# Substitutions in an antibody Fv against ribosomal protein S1

The target is 30S ribosomal protein S1 from Bacteroidota, and the sequence used here may be a single domain of it.

Target sequence: MVGFELTINEKKISATLAKGVVSIILTKVTNETTDSIDLNFGGLDLTKDENIQWYDNKLNVGDEILIKVKEIDVNTKPIEAKKKNIEEVNKEKIKTYNRLKKELEEEGLL

Starting Fv: VH: QVQLVQSGAEVKKPGASVKVSCKASGYTKDNYNINWVRQAPGQGLEWMGEINLSRGNTYYDEKFQGRVTMTRDTSISTAYMELSRLRSDDTAVYYCARLDTIGNEYIYYWGQGTTVTVSS VL: DIQMTQSPSFLSASVGDRVTITCRASQSVDDFLAWYQQKPEKAPKRLIYKASNLLSGVPSRFSGSGSGTEFTLTISSLQPEDFATYYCQQTEANEETFGQGTKLEIK

The two are predicted to dock like this:
Amino acid sequence: MVGFELTINEKKISATLAKGVVSIILTKVTNETTDSIDLNFGGLDLTKDENIQWYDNKLNVGDEILIKVKEIDVNTKPIEAKKKNIEEVNKEKIKTYNRLKKELEEEGLL
Amino acid sequence: QVQLVQSGAEVKKPGASVKVSCKASGYTKDNYNINWVRQAPGQGLEWMGEINLSRGNTYYDEKFQGRVTMTRDTSISTAYMELSRLRSDDTAVYYCARLDTIGNEYIYYWGQGTTVTVSS
Amino acid sequence: DIQMTQSPSFLSASVGDRVTITCRASQSVDDFLAWYQQKPEKAPKRLIYKASNLLSGVPSRFSGSGSGTEFTLTISSLQPEDFATYYCQQTEANEETFGQGTKLEIK
């Protein structure tokens, strides 16, 4: 089944999901308190209803990354797998609603 | 220079727990893994697991799953390894080690080792 | 876990000899293999990373080769200071397993 193979320095991490999302995210953050490059290999398993992490770390200068799209036979054992929490999901929805409502009010559209 | 300084030697009885500390000193990065490796007297190296100091993510070897807990305190750049339900064959030198990428080289820095003796 | 098997477990050789130590993985680790030297009562020292890359400061008489499941460490002209135990380590998987070691004794 097609998925991702991530090589990070001396380590190889492979994952695919029959139903869900598999993602590799590389993010550079620079602000007053943070200056970092972050690499995340994660997913949402809709069969097990879980959020999964296979890799989650900051990177250093000189780190090497290679990503291949390929057939994945066996997933790397995740570092974390958590059931979705419906209360947390709803809390985030409420935050989004309130932010959007405030923006529309400030623009005079409500 | 990066240095990894470990806590001192421990003598424990079977069934007890031990917690070994590993403090990074000198110039250090905040986003690296600490690996824990042990060596029984006259035996080879045995990888136990790793912890990311920045994120706190852990990965343990199957042999130690359920008995080992790795933690860290980012405010003092210190990693901890706790091994529970000790038995005589846990007598070993326990090393912490850090992989660093310098000039495209993958260098391991090692602590001095912590001797843990488990005796009845 | 990936099992790493070294051979021989013990080796005795003379100064100037060519010495070869073999490491076999139970499954492919591509080139994600490191070699270590450990002298008595000291922490290990990494010699080679990614199968064949010699770390800075390591003498050029040391070399590594192989990929997949079969790897070798070679010392081209053995010196008295090379008395040590040598370990391979696979780094391809999250668990970073070591071989059981090869004790090299100088005659």

The site spans strands and loops of the target. One stretch, target N9 to K12, faces the light chain and part of the heavy chain. Another, target D56 to E64, faces the heavy CDRs, which also reach target D38, K77 and I79. Residues are numbered sequentially along each chain, not by an antibody scheme.

No experiment stands behind these structures or binding outcomes; all are predictions. Each mutant is built on and compared with the parent sequence, meaning the best design up to that point.

## The light chain around target K11 and K12

Mutant 1 is light D30->Q, and per the model, binding moves downward relative to the parent sequence. Light D30, in CDR-L1, forms a salt bridge with target K12. Glutamine can hydrogen bond but has no charge to pair with the lysine, which may explain the loss. The mutant has no reliable modelled placement on the target, so its own contacts are unknown.

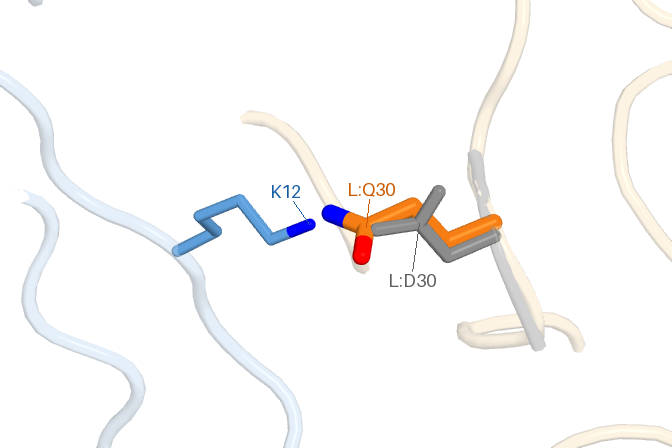
Light D30->Q laid onto the parent's pose near target K12, with the old side chain gray, the new one orange and target residues blue. Dashes in these pictures mark polar contacts in a single prediction; only those that persist from model to model count as bonds in the text.

Mutant 2, light F32->Q, seems to hurt predicted binding. Light F32, also in CDR-L1, rests against target T7, E10 and K12, whereas the glutamine mutant yields no trustworthy complex. Glutamate and lysine carry their charges on hydrocarbon stems, and a polar amide probably covers those stems less well than a nonpolar side chain does.

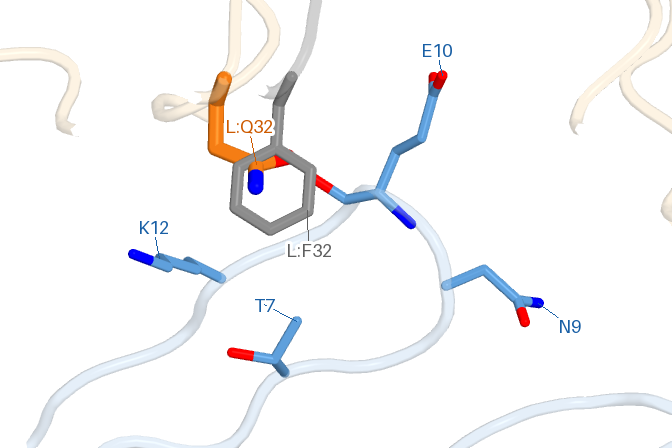
Light F32->Q with target T7, N9, E10 and K12.

Mutant 3, light N94->K, is flagged in the prediction for a possible affinity loss. Light N94, in CDR-L3, only grazes target K11, T76 and K77, and the mutant's binding geometry is uncertain. Adding a lysine near two target lysines plausibly brings repulsion, even where there is little direct contact to lose.

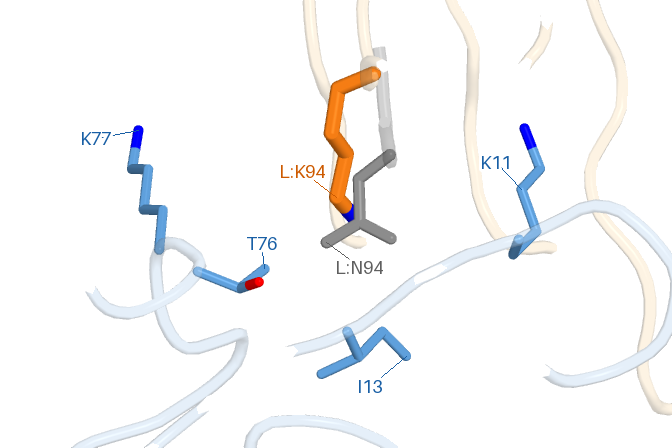
Light N94->K with target K11, I13, T76 and K77.

Mutant 4, light D30->E/N53->K, is predicted to make the Fv less sticky toward the target. In the parent, light D30 pairs with target K12, while light N53 in CDR-L2 has no lasting contact. The mutant cannot be placed with confidence. Glutamate keeps the charge but adds length, which could upset the salt bridge, although the lysine could equally be responsible.

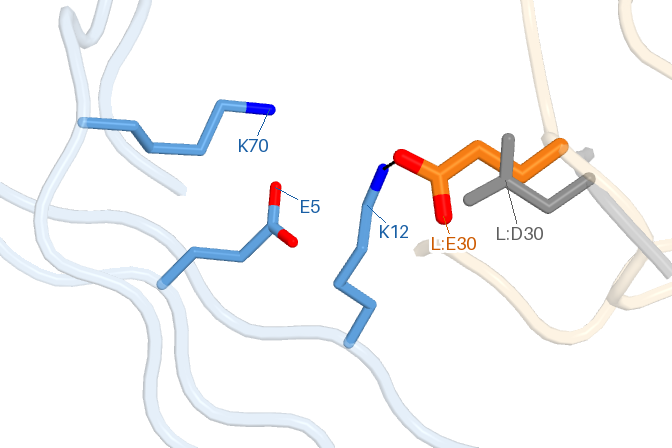
Light D30->E with target E5, K12 and K70.

## Heavy CDR-H1 and CDR-H3 along target K58 to D63

Mutant 5, heavy N31->W/T101->Y, places below the parent sequence in computed binding. Heavy N31 lies against target K58 and hydrogen bonds through its backbone to target N60. Heavy T101 only brushes target N9, G62 and D63. Two large aromatics may be hard to fit against this polar surface, but no dependable pose is available to show where they go.

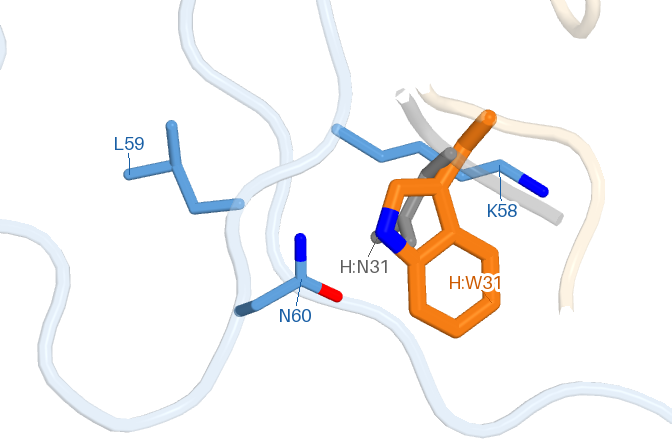
Heavy N31->W with target K58, L59 and N60.

Mutant 6 carries heavy T101->Y alone and, as modelled, binds less favorably than the parent sequence. The threonine's glancing contacts again give way to an unresolved complex, perhaps because there is too little room for a ring beside the target loop. The tyrosine is enough to cause a predicted loss, so the effect of heavy W31 in the previous mutant remains open.

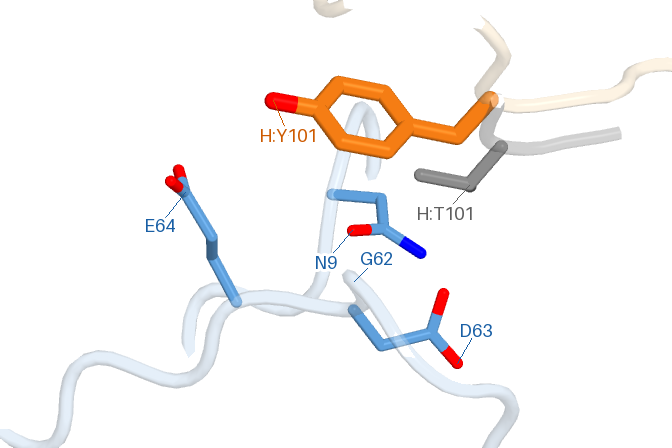
Heavy T101->Y with target N9, G62, D63 and E64.

## CDR-L3 and CDR-H2 against the target strands

Mutant 7 is light E92->W, and predicted binding falls relative to the parent sequence. Light E92 makes a backbone-to-backbone hydrogen bond with target K12 and packs against that residue. The mutant does not settle convincingly on the target. Tryptophan could in principle keep the backbone bond, so added bulk or lost charge beside the lysine is the likelier cause.

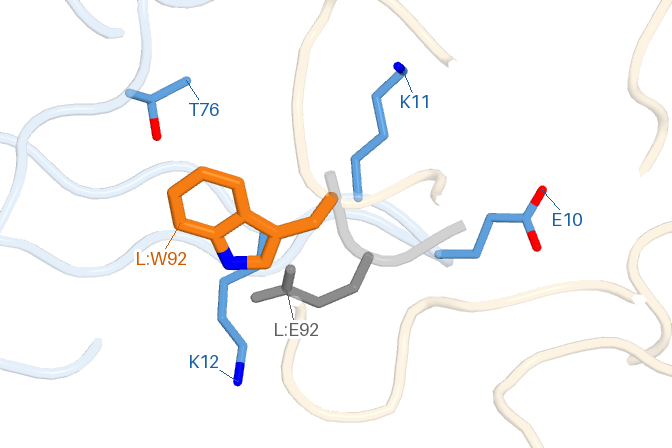
Light E92->W with target E10, K11, K12 and T76.

Mutant 8, heavy E50->Q/N57->R, appears to harm modelled binding. In CDR-H2, heavy E50 forms a salt bridge with target K11, and heavy N57 hydrogen bonds to the backbone of target D56 while touching target I79. One substitution removes a paired charge, and the other replaces a compact amide with a long cation. Either could be costly, and the mutant's contacts are too uncertain to separate them.

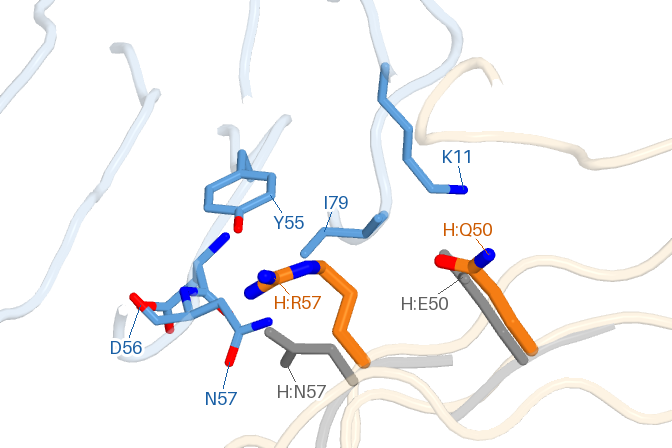
Heavy E50->Q/N57->R laid onto the parent's pose, with target K11, Y55, D56, N57 and I79.

Mutant 9, heavy R55->F, draws a flag for a possible drop in predicted affinity. Heavy R55 in CDR-H2 forms salt bridges with target D38 and D56, and no credible pose emerges with phenylalanine. A nonpolar ring offers those carboxylates neither charge nor hydrogen bond donors, which probably accounts for the result. The parent sequence is still the starting Fv.

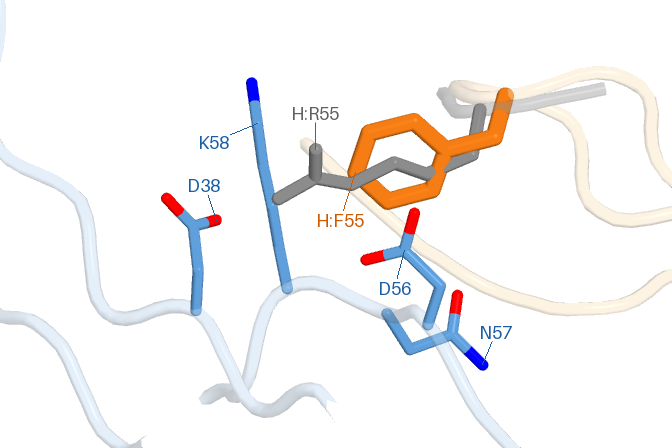
Heavy R55->F with target D38, D56, N57 and K58.

Mutant 10, heavy N52->S, renders the Fv stickier toward the target in the model. Heavy N52 in CDR-H2 hydrogen bonds to target N57, and serine does so too. In addition, heavy N33 and S54 now hydrogen bond to the same target asparagine. The shorter side chain seems to let its neighbors close in around a shared partner. Heavy S52 is carried forward into the parent sequence.

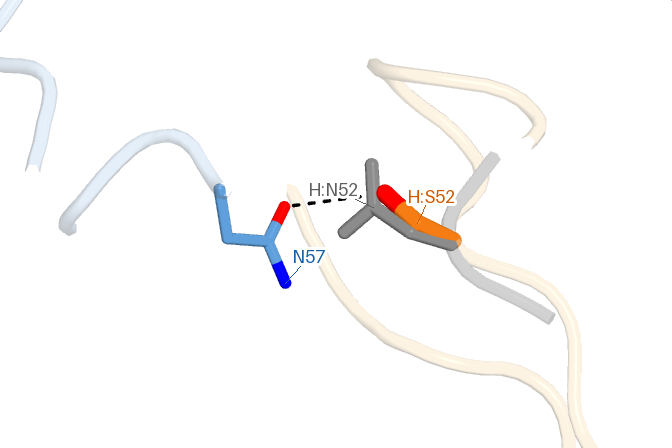
Heavy N52->S with target N57.

Mutant 11 repeats light E92->W on this background, and its computed binding ranks below the parent sequence. This time the complex is interpretable: tryptophan keeps both the backbone hydrogen bond and the packing with target K12, and heavy Y59 gains contact with target P78. These contacts do not explain the loss. Removing a negative charge near target K11 and K12 is one explanation that fits both backgrounds.

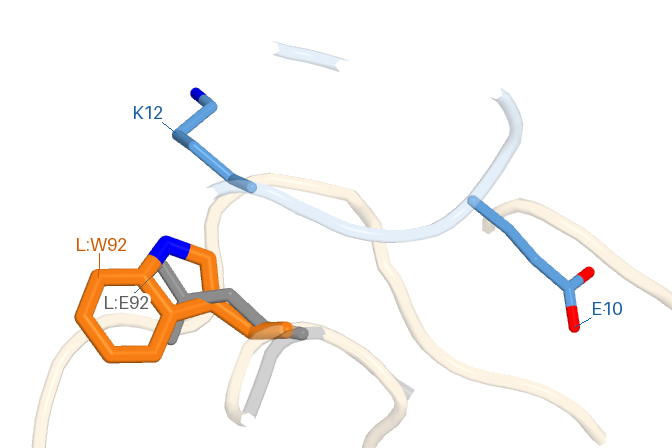
Light E92->W with target E10 and K12.

## Polar contacts of the heavy CDRs

Mutant 12, heavy Y106->S, binds about as favorably as the parent sequence in the modelled complex. Heavy Y106 in CDR-H3 lies against target N9 and E10 and hydrogen bonds to target E64. Serine instead makes a hydrogen bond to target E10, which may offset the loss of the ring's contacts. The parent sequence keeps tyrosine.

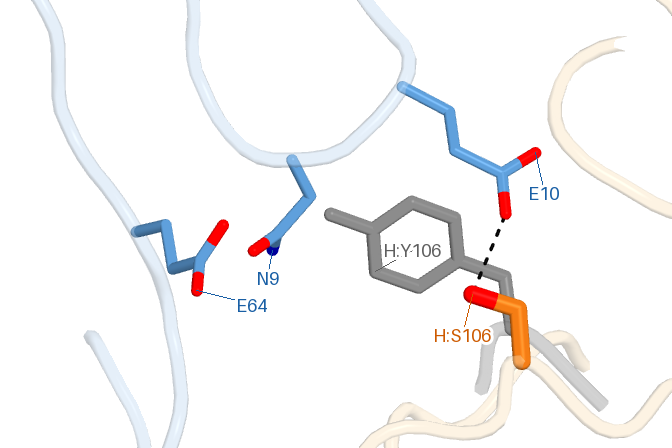
Heavy Y106->S with target N9, E10 and E64.

Mutant 13 is heavy N31->Q/R55->Q, and per the model, binding moves sharply downward. In the current parent, heavy N31 hydrogen bonds to target N57 and the backbone of target K58, packs against that lysine, and keeps its backbone bond to target N60. Heavy R55 pairs with target D38 and D56.

The mutant has no well-defined position on the target. A longer amide at heavy 31 may misalign the hydrogen bonds, and a neutral one at heavy 55 cannot form salt bridges. The latter agrees with heavy R55->F, but the share due to each substitution is unknown.

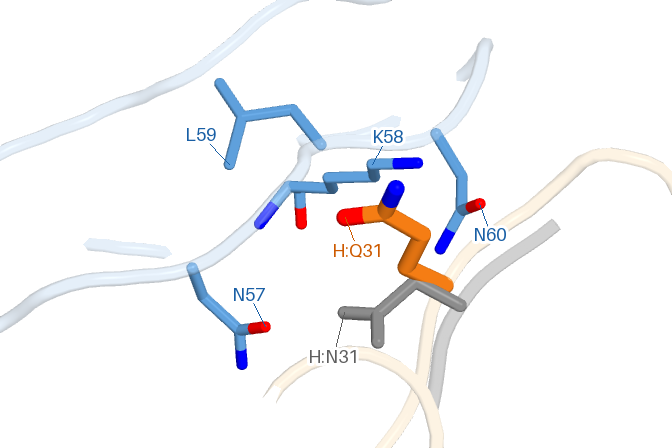
Heavy N31->Q laid onto the parent's pose, with target N57, K58, L59 and N60.

## CDR-L1 and the CDR3 loops

Mutant 14, light F32->L, seems to help predicted binding a great deal. Where phenylalanine touches target T7, E10 and K12, leucine sits against target E10, K11 and K12. Elsewhere, heavy R55 gains packing with target N57 and heavy T101 with target G62, while heavy Y59 loses its contact with target I79.

Taken with light F32->Q, this suggests that the position suits a nonpolar side chain and does not need a ring. The smaller leucine may also let the whole Fv seat differently, as the heavy chain changes imply. Light L32 joins the parent sequence.

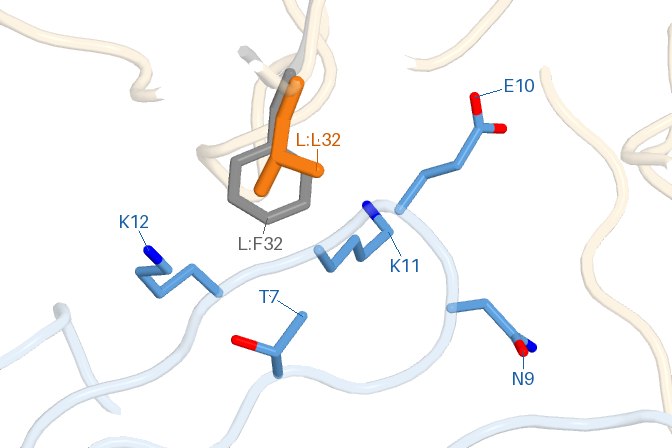
Light F32->L with target T7, N9, E10, K11 and K12.

Mutant 15, heavy I107->R/light E95->P, is flagged for a large predicted affinity gain. Neither position holds a steady contact with the target before or after, but their loop neighbors gain some. In CDR-H3, heavy L99 now packs against target N9, and heavy T101 hydrogen bonds to the backbone of target D63. In CDR-L3, light N94 hydrogen bonds to target K11.

The effect therefore looks indirect. Proline may restrict CDR-L3 to a useful shape, and arginine may shift CDR-H3 or complement the target's acidic residues from a distance. Neither substitution is tested alone, so neither can take the credit. Both are kept.

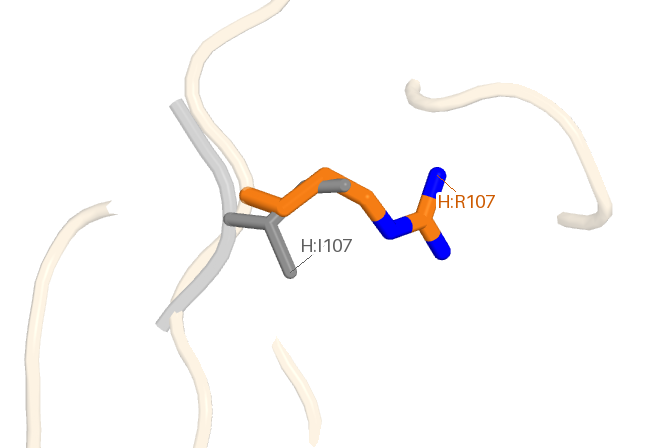
Heavy I107->R, with no target residue close enough to be drawn.

## The whole interface

The best design is mutant 15, which carries heavy N52->S/I107->R and light F32->L/E95->P. Its predicted binding is far better than that of the starting Fv, and its interface is modelled with confidence.

Final Fv: VH: QVQLVQSGAEVKKPGASVKVSCKASGYTKDNYNINWVRQAPGQGLEWMGEISLSRGNTYYDEKFQGRVTMTRDTSISTAYMELSRLRSDDTAVYYCARLDTIGNEYRYYWGQGTTVTVSS VL: DIQMTQSPSFLSASVGDRVTITCRASQSVDDLLAWYQQKPEKAPKRLIYKASNLLSGVPSRFSGSGSGTEFTLTISSLQPEDFATYYCQQTEANPETFGQGTKLEIK

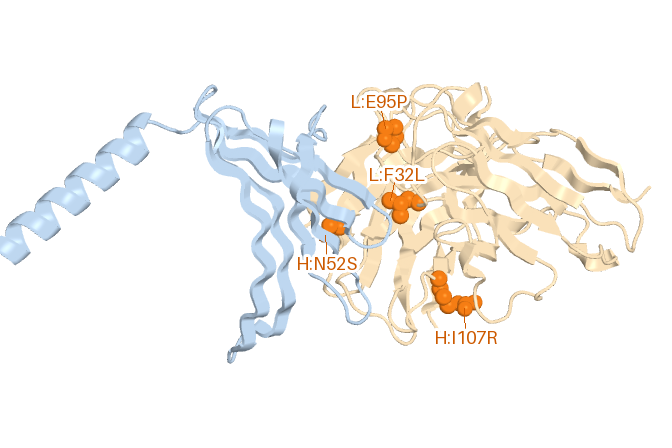
The final complex, with the target pale blue, the Fv pale orange and the side chains that differ from the start as orange spheres.

The predictions favor a binder that matches this target's charges locally. Light D30 pairs with target K12, heavy E50 and light E96 with target K11, light R46 with target E10, and heavy R55 with target D38 and D56. Of these, only light D30 and heavy R55 are tested by single substitutions.

Between the charges, the predictions favor compact side chains: leucine at light 32 against target E10 and K12, serine at heavy 52 within the hydrogen bond network around target N57, and threonine at heavy 101 beside target V61 to D63. Heavy R107 and light P95 are favored as a pair, apparently in support of the contacting loops, and heavy 106 tolerates either tyrosine or serine.

The changes to avoid, by these predictions, are removing the charge at light 30 or heavy 55, placing a polar amide at light 32, adding a lysine at light 94 near the target's own, and putting bulky aromatics at heavy 101 or light 92.